# An antibody Fv against a MarR-type helix-turn-helix protein

The starting design is an antibody Fv seated across a basic, largely helical face of an HTH marR-type domain-containing protein from Pseudomonadota. Every structure and binding effect described here comes from computation, not experiment.

Target sequence: MTRLEIGVGSLKKAAAEFVKTAHALEKGATVRRREQLFFADMPTLLKTLTSERWRMVEHLKRNGPLSINALARQLGRNYKNVHGDVRRLMEIGLVERLEDGRIRVPYSSIIAELKMAA

Starting design: VH: EVQLQQSGPGLVKPSQTLSLTCAISGDSVSNSAAMWNWIRQSPSRGLEWLGRTEYMQKWWNDYAVSVKSRITINPDTSKNQFSLQLNSVTPEDTAVYYCARMVDDDDDDDDDSDRFVWGQGTMVTVSS VL: QAVVTQPASVSGSPGQSITISCTGTSSDIGRNNYVSWYQQHPGKAPKLIIYEDSKRPSGISYRFSGSKSGNTASLTISGLQAEDEANYYCSSYSEDNSFGGGTKVTVL

Predicted starting complex, target first:
């Protein structure tokens, strides 16, 4: 069971996490797989994870694995646009493509938490 | 401007391997928005899509069912090109072969003729 | 097999308008697949003239227009000229990028 955490983070935090991971690897430690997806700010998150892309992720979680063509047909969307959305979702790690070419969401749960300062 | 330049022999003997290369200028073969296709054209079959290679986190290939057992399409990032190999050819494989760039991203604000670009074509004859 | 069907030929006189149809047979081009149109003169590679049903790339004459209604796409050539004599192919933007059989346009 694999959980993905989605949030907004700073460049300093991202750099610190990178340095910690590199240092652990240099010592020969086994580094846990990172199950986090952070965006610079909320506008960037919303531009990347549009409502149609979220609907695609939800559909794939329920009905996947699917071919990209089958996904487009089940969503009632144009193949070209679905292919582009799949590519972008793969770039950020929300979707993976299996050896047989079908795609899926590789997480059992997805949690998004945004804290607003009081 | 994106341009595709094809090369390879125009005569291949039956049972041998047809090999063609498509060199890319103005784009990278590893551009994730692009799909790199091979298409052929003959009087009897018309335009026939053969397959593609594309980079989506790693390289993926899709091949037409009619040639799937005989075809390989390979990218070469160091030379910025992609190739077609078609094994065990027969005279029915005689055709003009085209490489083509096709893109999935439509958020490009320019009406750019580079969205769908074809190579110049290579006439390949399969004959003894 | 082709998932779209075109007429084999269409003819017109200089200055007239002609229309070439492209009808989905085993696909729903009204819902799932954009249509592209290509012009091919003898001995040359196909040239894109319409994409995403009705968009014209830069450098393509305004005399070429595309439309789609239901499961049929159409290419219209207005002000027909001698250089428009060529073969025209529709294509569905799909996993297999299927092509129609082509339409020969003759200018009388």
């Amino acid at each position: 069971m694999t959980r993905l955490e989605i949030g907004v983070g700073s460049l300093k935090k991202a750099a610190a996490e990178f340095v910690k991971t590199a240092h652990a690897l240099e010592k020969g430690a086994t580094v846990r797989r990172r199950e986090q997806l952070f965006f610079a700010d909320m506008p960037t998150l919303l531009k990347t994870l549009t409502s149609e892309r979220w609907r695609m992720v939800e559909h794939l979680k329920r009905n996947g694995p699917l071919s990209i063509n089958a996904l487009a047909r089940q969503l009632g969307r144009n193949y070209k646009n679905v292919h582009g959305d799949v590519r972008r979702l793969m770039e950020i790690g929300l979707v993976e493509r299996l050896e047989d070419g079908r795609i899926r969401v590789p997480y059992s749960s997805i949690i998004a938490e945004l804290k607003m300062a009081a | 401007e994106v341009q595709l330049q094809q090369s390879g022999p125009g005569l291949v003997k039956p049972s041998q391997t047809l090999s063609l290369t498509c060199a890319i200028s103005g784009d990278s073969v590893s551009n994730s928005a692009a799909m790199w296709n091979w298409i052929r054209q003959s009087p009897s079959r018309g335009l026939e899509w053969l397959g593609r290679t594309e980079y989506m986190q790693k390289w993926w290939n899709d091949y037409a069912v009619s040639v799937k057992s005989r075809i390989t399409i390979n990218p070469d990032t160091s030379k910025n090109q992609f190739s077609l190999q078609l094994n065990s050819v027969t005279p029915e494989d005689t055709a003009v072969y085209y490489c083509a760039r096709m893109v999935d991203d439509d958020d490009d604000d320019d009406d750019d003729s580079d969205r769908f670009v074809w190579g110049q074509g290579t006439m390949v004859t399969v004959s003894s | 097999q082709a998932v779209v069907t075109q007429p084999a030929s269409v003819s017109g006189s200089p200055g007239q308008s002609i229309t070439i149809s492209c009808t989905g047979t085993s696909s729903d081009i009204g819902r799932n697949n954009y249509v592209s149109w290509y012009q091919q003169h003898p001995g040359k590679a196909p040239k894109l003239i319409i994409y995403e049903d009705s968009k014209r790339p830069s450098g393509i004459s305004y005399r070429f227009s595309g439309s789609k209604s239901g499961n049929t796409a159409s290419l219209t050539i207005s002000g027909l000229q001698a250089e428009d004599e060529a073969n025209y192919y529709c294509s569905s933007y799909s996993e297999d990028n299927s092509f129609g059989g082509g339409t020969k346009v003759t200018v009388l």

Numbering is sequential along each chain, and binder residues are marked heavy or light. The heavy chain meets target H83, R87 and M90 on a helix and R97 on a strand, while the light chain gathers around target N78, Y79 and K80. Each candidate is built on and compared with the incumbent, the best design so far.

## The helix around target K80 and H83

Heavy D104W replaces an aspartate that hydrogen-bonds to target H83, rests against G84 and pairs with R87. The predicted verdict is reduced binding. Tryptophan lies against target K80 and H83, but this apparently cannot repay the lost hydrogen bond and salt bridge.

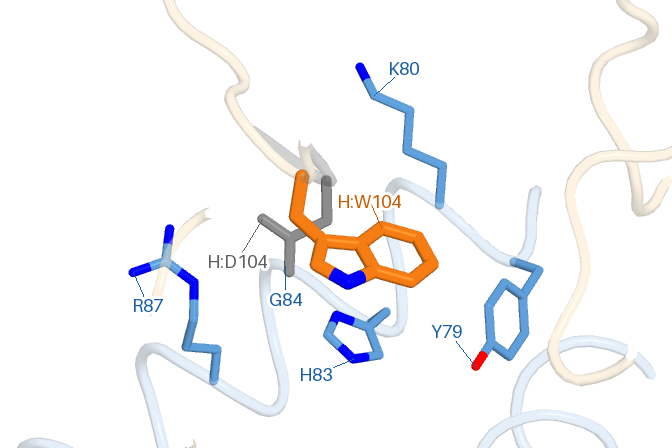
Heavy D104W near target H83 and R87, with the old side chain gray, the new one orange and target residues blue. Throughout, dashed lines are the polar contacts of just the one model drawn; the text follows the consensus of the predictions, so the two can differ.

Heavy D104N alters the same aspartate, while light Y93I replaces a ring lying against target Y79 and K80. With both present, the modelled grip holds, and the incumbent stays. Isoleucine makes little contact. Asparagine loses the salt bridge but hydrogen-bonds to target H83 and the K80 backbone, which may compensate.

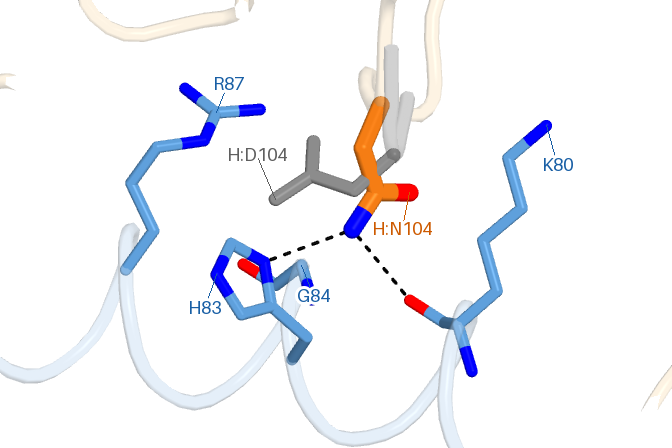
Heavy D104N beside target K80, H83 and R87.

Light Y34D removes a tyrosine touching target N78, K80 and N81. Under this swap, predicted affinity hardly moves, and it is not kept. Aspartate hydrogen-bonds to target N78 and pairs with K80, suggesting an even trade of ring contact for charge attraction.

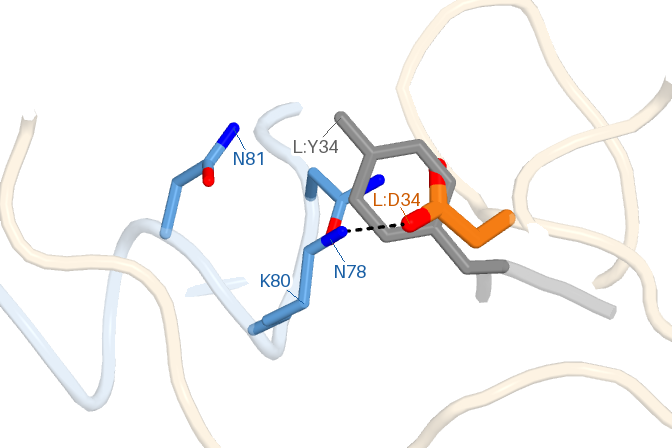
Light Y34D with target N78, K80 and N81.

Heavy S32G removes a side chain contacting target R87 and E91. It comes with heavy V103Q and light R31Y, at positions that only graze target K80 and G76 to N78, respectively. The computed verdict is essentially unchanged binding, and none is retained. The tyrosine reaches target R73 as light N32 loses contact there, so gains and losses may cancel.

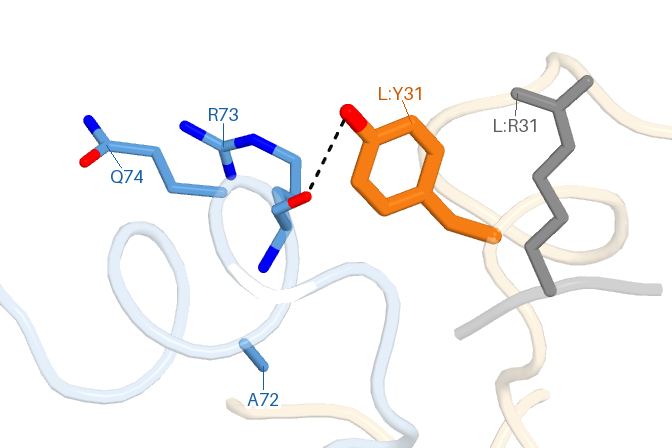
Light R31Y near target A72, R73 and Q74.

Heavy D105G removes a CDR-H3 aspartate that scarcely reaches target K80. With glycine present, the hold is predicted to tighten, and this candidate becomes the incumbent. Its backbone hydrogen-bonds to that of target K80, while the heavy D106 backbone gains bonds to target R87 and R88. Glycine's small size and flexibility probably let the loop settle against the helix.

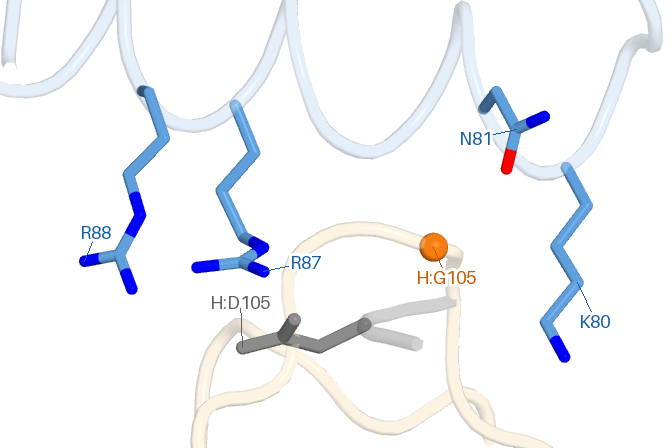
Heavy D105G with target K80, N81, R87 and R88.

## The target strand and the neighbouring helices

Heavy W60Y changes a ring covering target R97 to E99, and light N32Y changes an amide bonded to the backbone of target A72 and R77. Under this pair, computed affinity stays about level, and the incumbent stands. Heavy Y60 gains a bond to the target R97 backbone, while light Y32 trades side-chain hydrogen bonds for ring contact with target R73 and G76. The exchanges appear to balance.

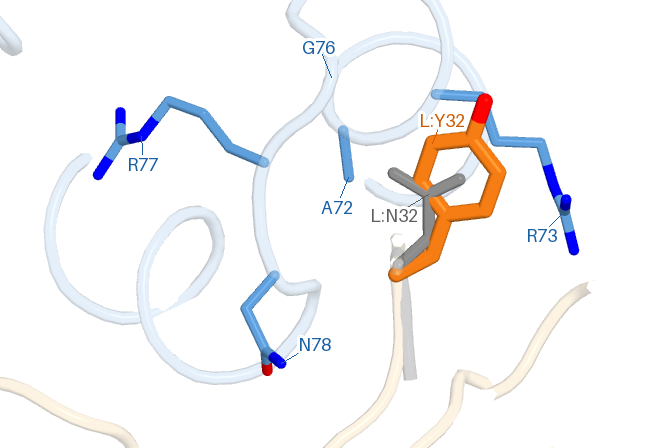
Light N32Y among target A72, R73, G76 and R77.

Heavy E54D shortens a glutamate linking target H83 and R97, and light S94K changes a serine skimming target Y79. The predicted verdict is greatly reduced binding. Aspartate pairs with target R87 instead, heavy M56 loses contact with target H83 and V86, and the lysine adds little. The shorter acid's lost reach is the likely cause, although it is not tested alone.

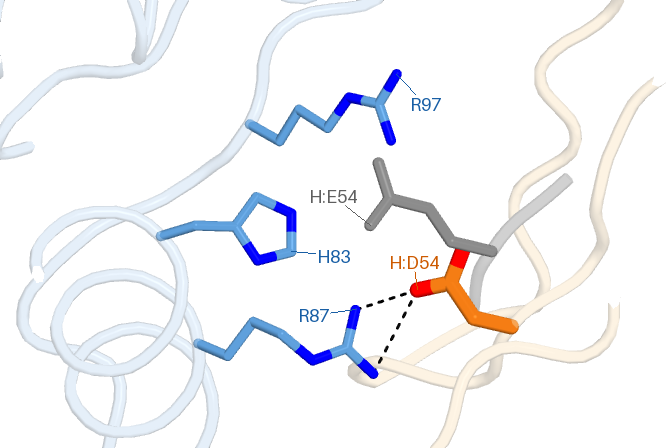
Heavy E54D with target H83, R87 and R97.

Heavy G105D reverses the glycine bonded to target K80, light Y34D removes the ring against target N78 and K80, and light E95G removes a side chain against target N69 and Y79. With these present, the hold is expected to stay much the same, so heavy G105 remains. The glycine's backbone bond disappears, but both new aspartates form salt bridges with target K80, possibly offsetting that loss.

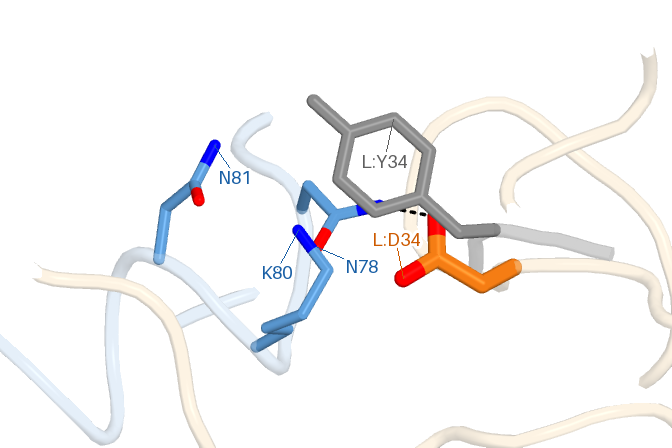
Light Y34D beside target N78, K80 and N81.

## CDR-H3 along the target helix

Heavy D104T and D106S replace acids paired with target R87 and with target R53 and R88, respectively, while light Y93T removes the ring against target Y79 and K80. Under these swaps, predicted affinity falls. Heavy T104 still bonds to target H83, but the other new residues make little contact. Lost salt bridges and lost aromatic contact may both contribute.

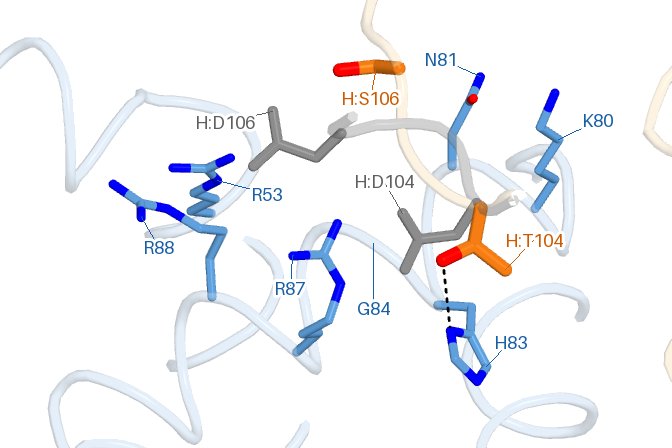
Heavy D104T and D106S near target R53, H83, R87 and R88.

Heavy G105L replaces the glycine bonded to the target K80 backbone, and light R31L changes an arginine at the fringe of target G76 to N78. The modelled verdict is sharply reduced binding. Neither leucine finds much contact, and the backbone bonds from heavy positions 105 and 106 vanish. Bulk at heavy 105 plausibly unseats the loop, though the light swap may share responsibility.

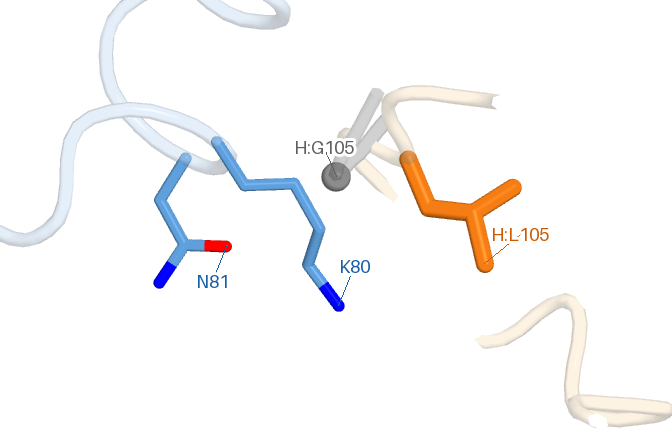
Heavy G105L beside target K80 and N81.

Heavy D104L removes the acid engaging target H83 and R87, light E52Y removes one paired with target K80, and light S94R replaces the serine near target Y79. With these present, the hold is predicted to loosen greatly. Leucine and tyrosine touch target K80, the arginine approaches target R73, and heavy G105 loses its backbone bond. Removing acids while adding positive charge probably suits this basic surface poorly.

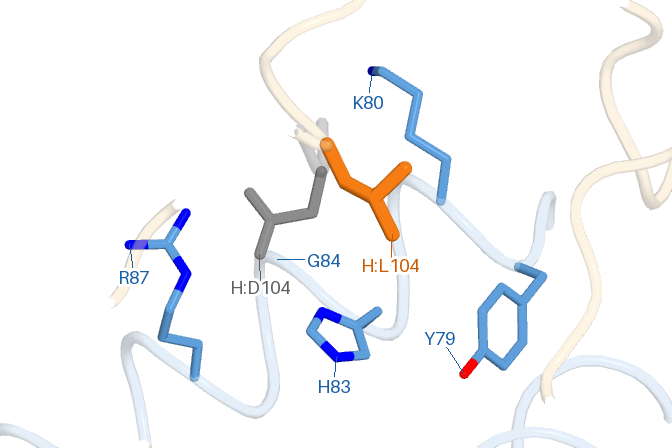
Heavy D104L with target K80, H83 and R87.

## CDR-H2 and the light-chain side

Heavy W60Y replaces the ring over target R97 to E99, light E95G removes the side chain against target N69 and Y79, and light N97S changes a residue without lasting contact. Under this combination, predicted affinity rises, giving a new incumbent. Tyrosine bonds to the target R97 backbone and touches G101, while the new light residues make little or no contact. Heavy A33, M56 and Q57 also gain contacts, suggesting a reseating that cannot be credited to any single swap.

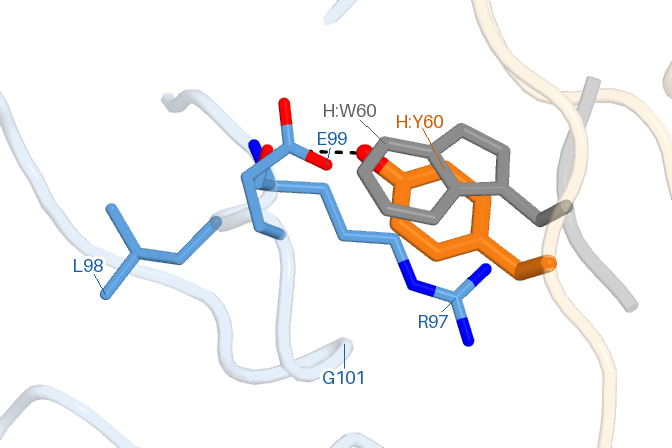
Heavy W60Y against target R97, L98, E99 and G101.

Light N32Y, now alone, replaces an asparagine lying against target G76 and R77, its backbone bonded to target N78. The computed verdict is roughly unchanged binding, and asparagine stays. Tyrosine makes much the same contacts, so the larger ring seems to add little.

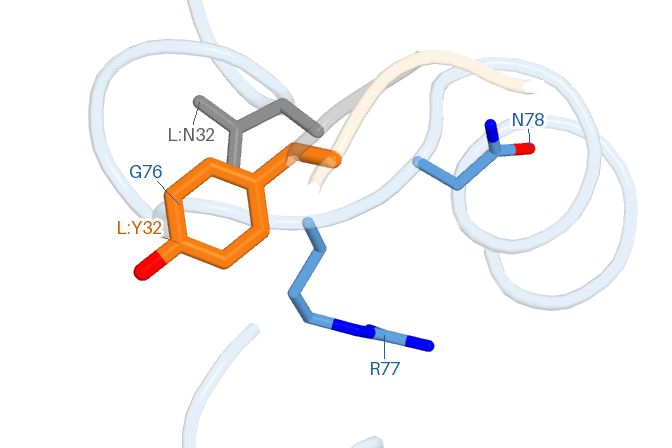
Light N32Y beside target G76, R77 and N78.

Heavy R115G removes a positive charge close to target K80, and light Y93F takes the hydroxyl from a ring touching target Y79. With both present, the modelled hold tightens, and both are carried forward. Phenylalanine contacts target Y79 and K80, and the heavy D114 backbone gains a bond to that lysine. Relief of charge repulsion is a plausible reason, though the ring may also help.

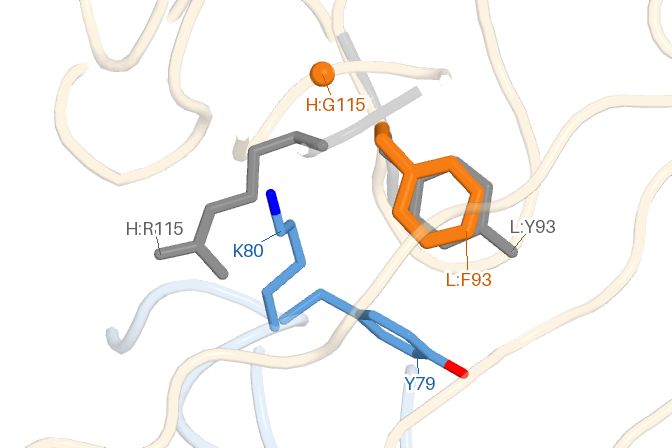
Light Y93F and heavy R115G around target Y79 and K80.

Heavy M56W enlarges a methionine nestled among target H83, V86, R87, M90 and R97. Heavy Q57P replaces a glutamine bonded to the target M90 backbone, and light G95K adds a side chain near target Y79. Under these swaps, predicted affinity drops steeply. Tryptophan keeps the methionine's partners and adds target I68, proline loses the hydrogen bond, and lysine touches target N69. The contacts do not explain so large a fall; loop strain or the added charge might.

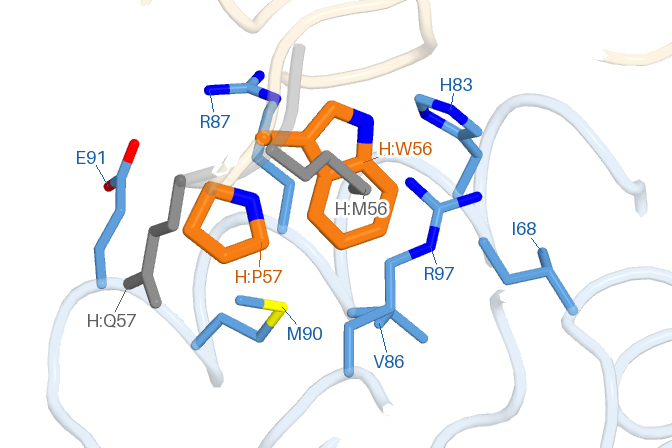
Heavy M56W and Q57P among target I68, H83, V86, M90 and R97.

## The interface as a whole

The best design carries heavy W60Y, D105G and R115G with light Y93F, E95G and N97S. It is predicted to bind far better than the starting design, and its interface is modelled with confidence.

Final design: VH: EVQLQQSGPGLVKPSQTLSLTCAISGDSVSNSAAMWNWIRQSPSRGLEWLGRTEYMQKWYNDYAVSVKSRITINPDTSKNQFSLQLNSVTPEDTAVYYCARMVDGDDDDDDDSDGFVWGQGTMVTVSS VL: QAVVTQPASVSGSPGQSITISCTGTSSDIGRNNYVSWYQQHPGKAPKLIIYEDSKRPSGISYRFSGSKSGNTASLTISGLQAEDEANYYCSSFSGDSSFGGGTKVTVL

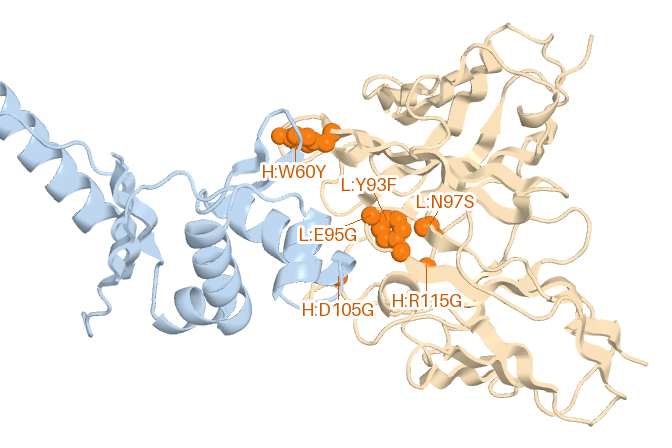
The final complex, with the target pale blue, the binder pale orange and side chains that differ from the start as orange spheres.

The predictions favor a binder that meets this basic face with well-placed acids: heavy E54 reaching target H83 and R97, heavy D104 and D106 along the helix bearing target R87 and R88, and heavy D114 at target K80. Heavy 104 appears to need a compact polar side chain, with asparagine tolerated in one combination. Glycine at heavy 105, the only gain isolated by a single swap, seems to let the backbone itself engage the helix.

Around that core, the favored design keeps flexible heavy M56 against target V86 and M90, a hydrogen-bonding ring at heavy 60 over the strand, an aromatic at light 93 beside target Y79, and glycine at heavy 115 and light 95. Light 32 and 34 tolerate the alternatives tried. The predictions argue against bulky nonpolar residues at heavy 104 and, on the evidence of combined swaps, against leucine at heavy 105, a shorter acid at heavy 54, tryptophan and proline at heavy 56 and 57, and positive charge near target K80 or R73.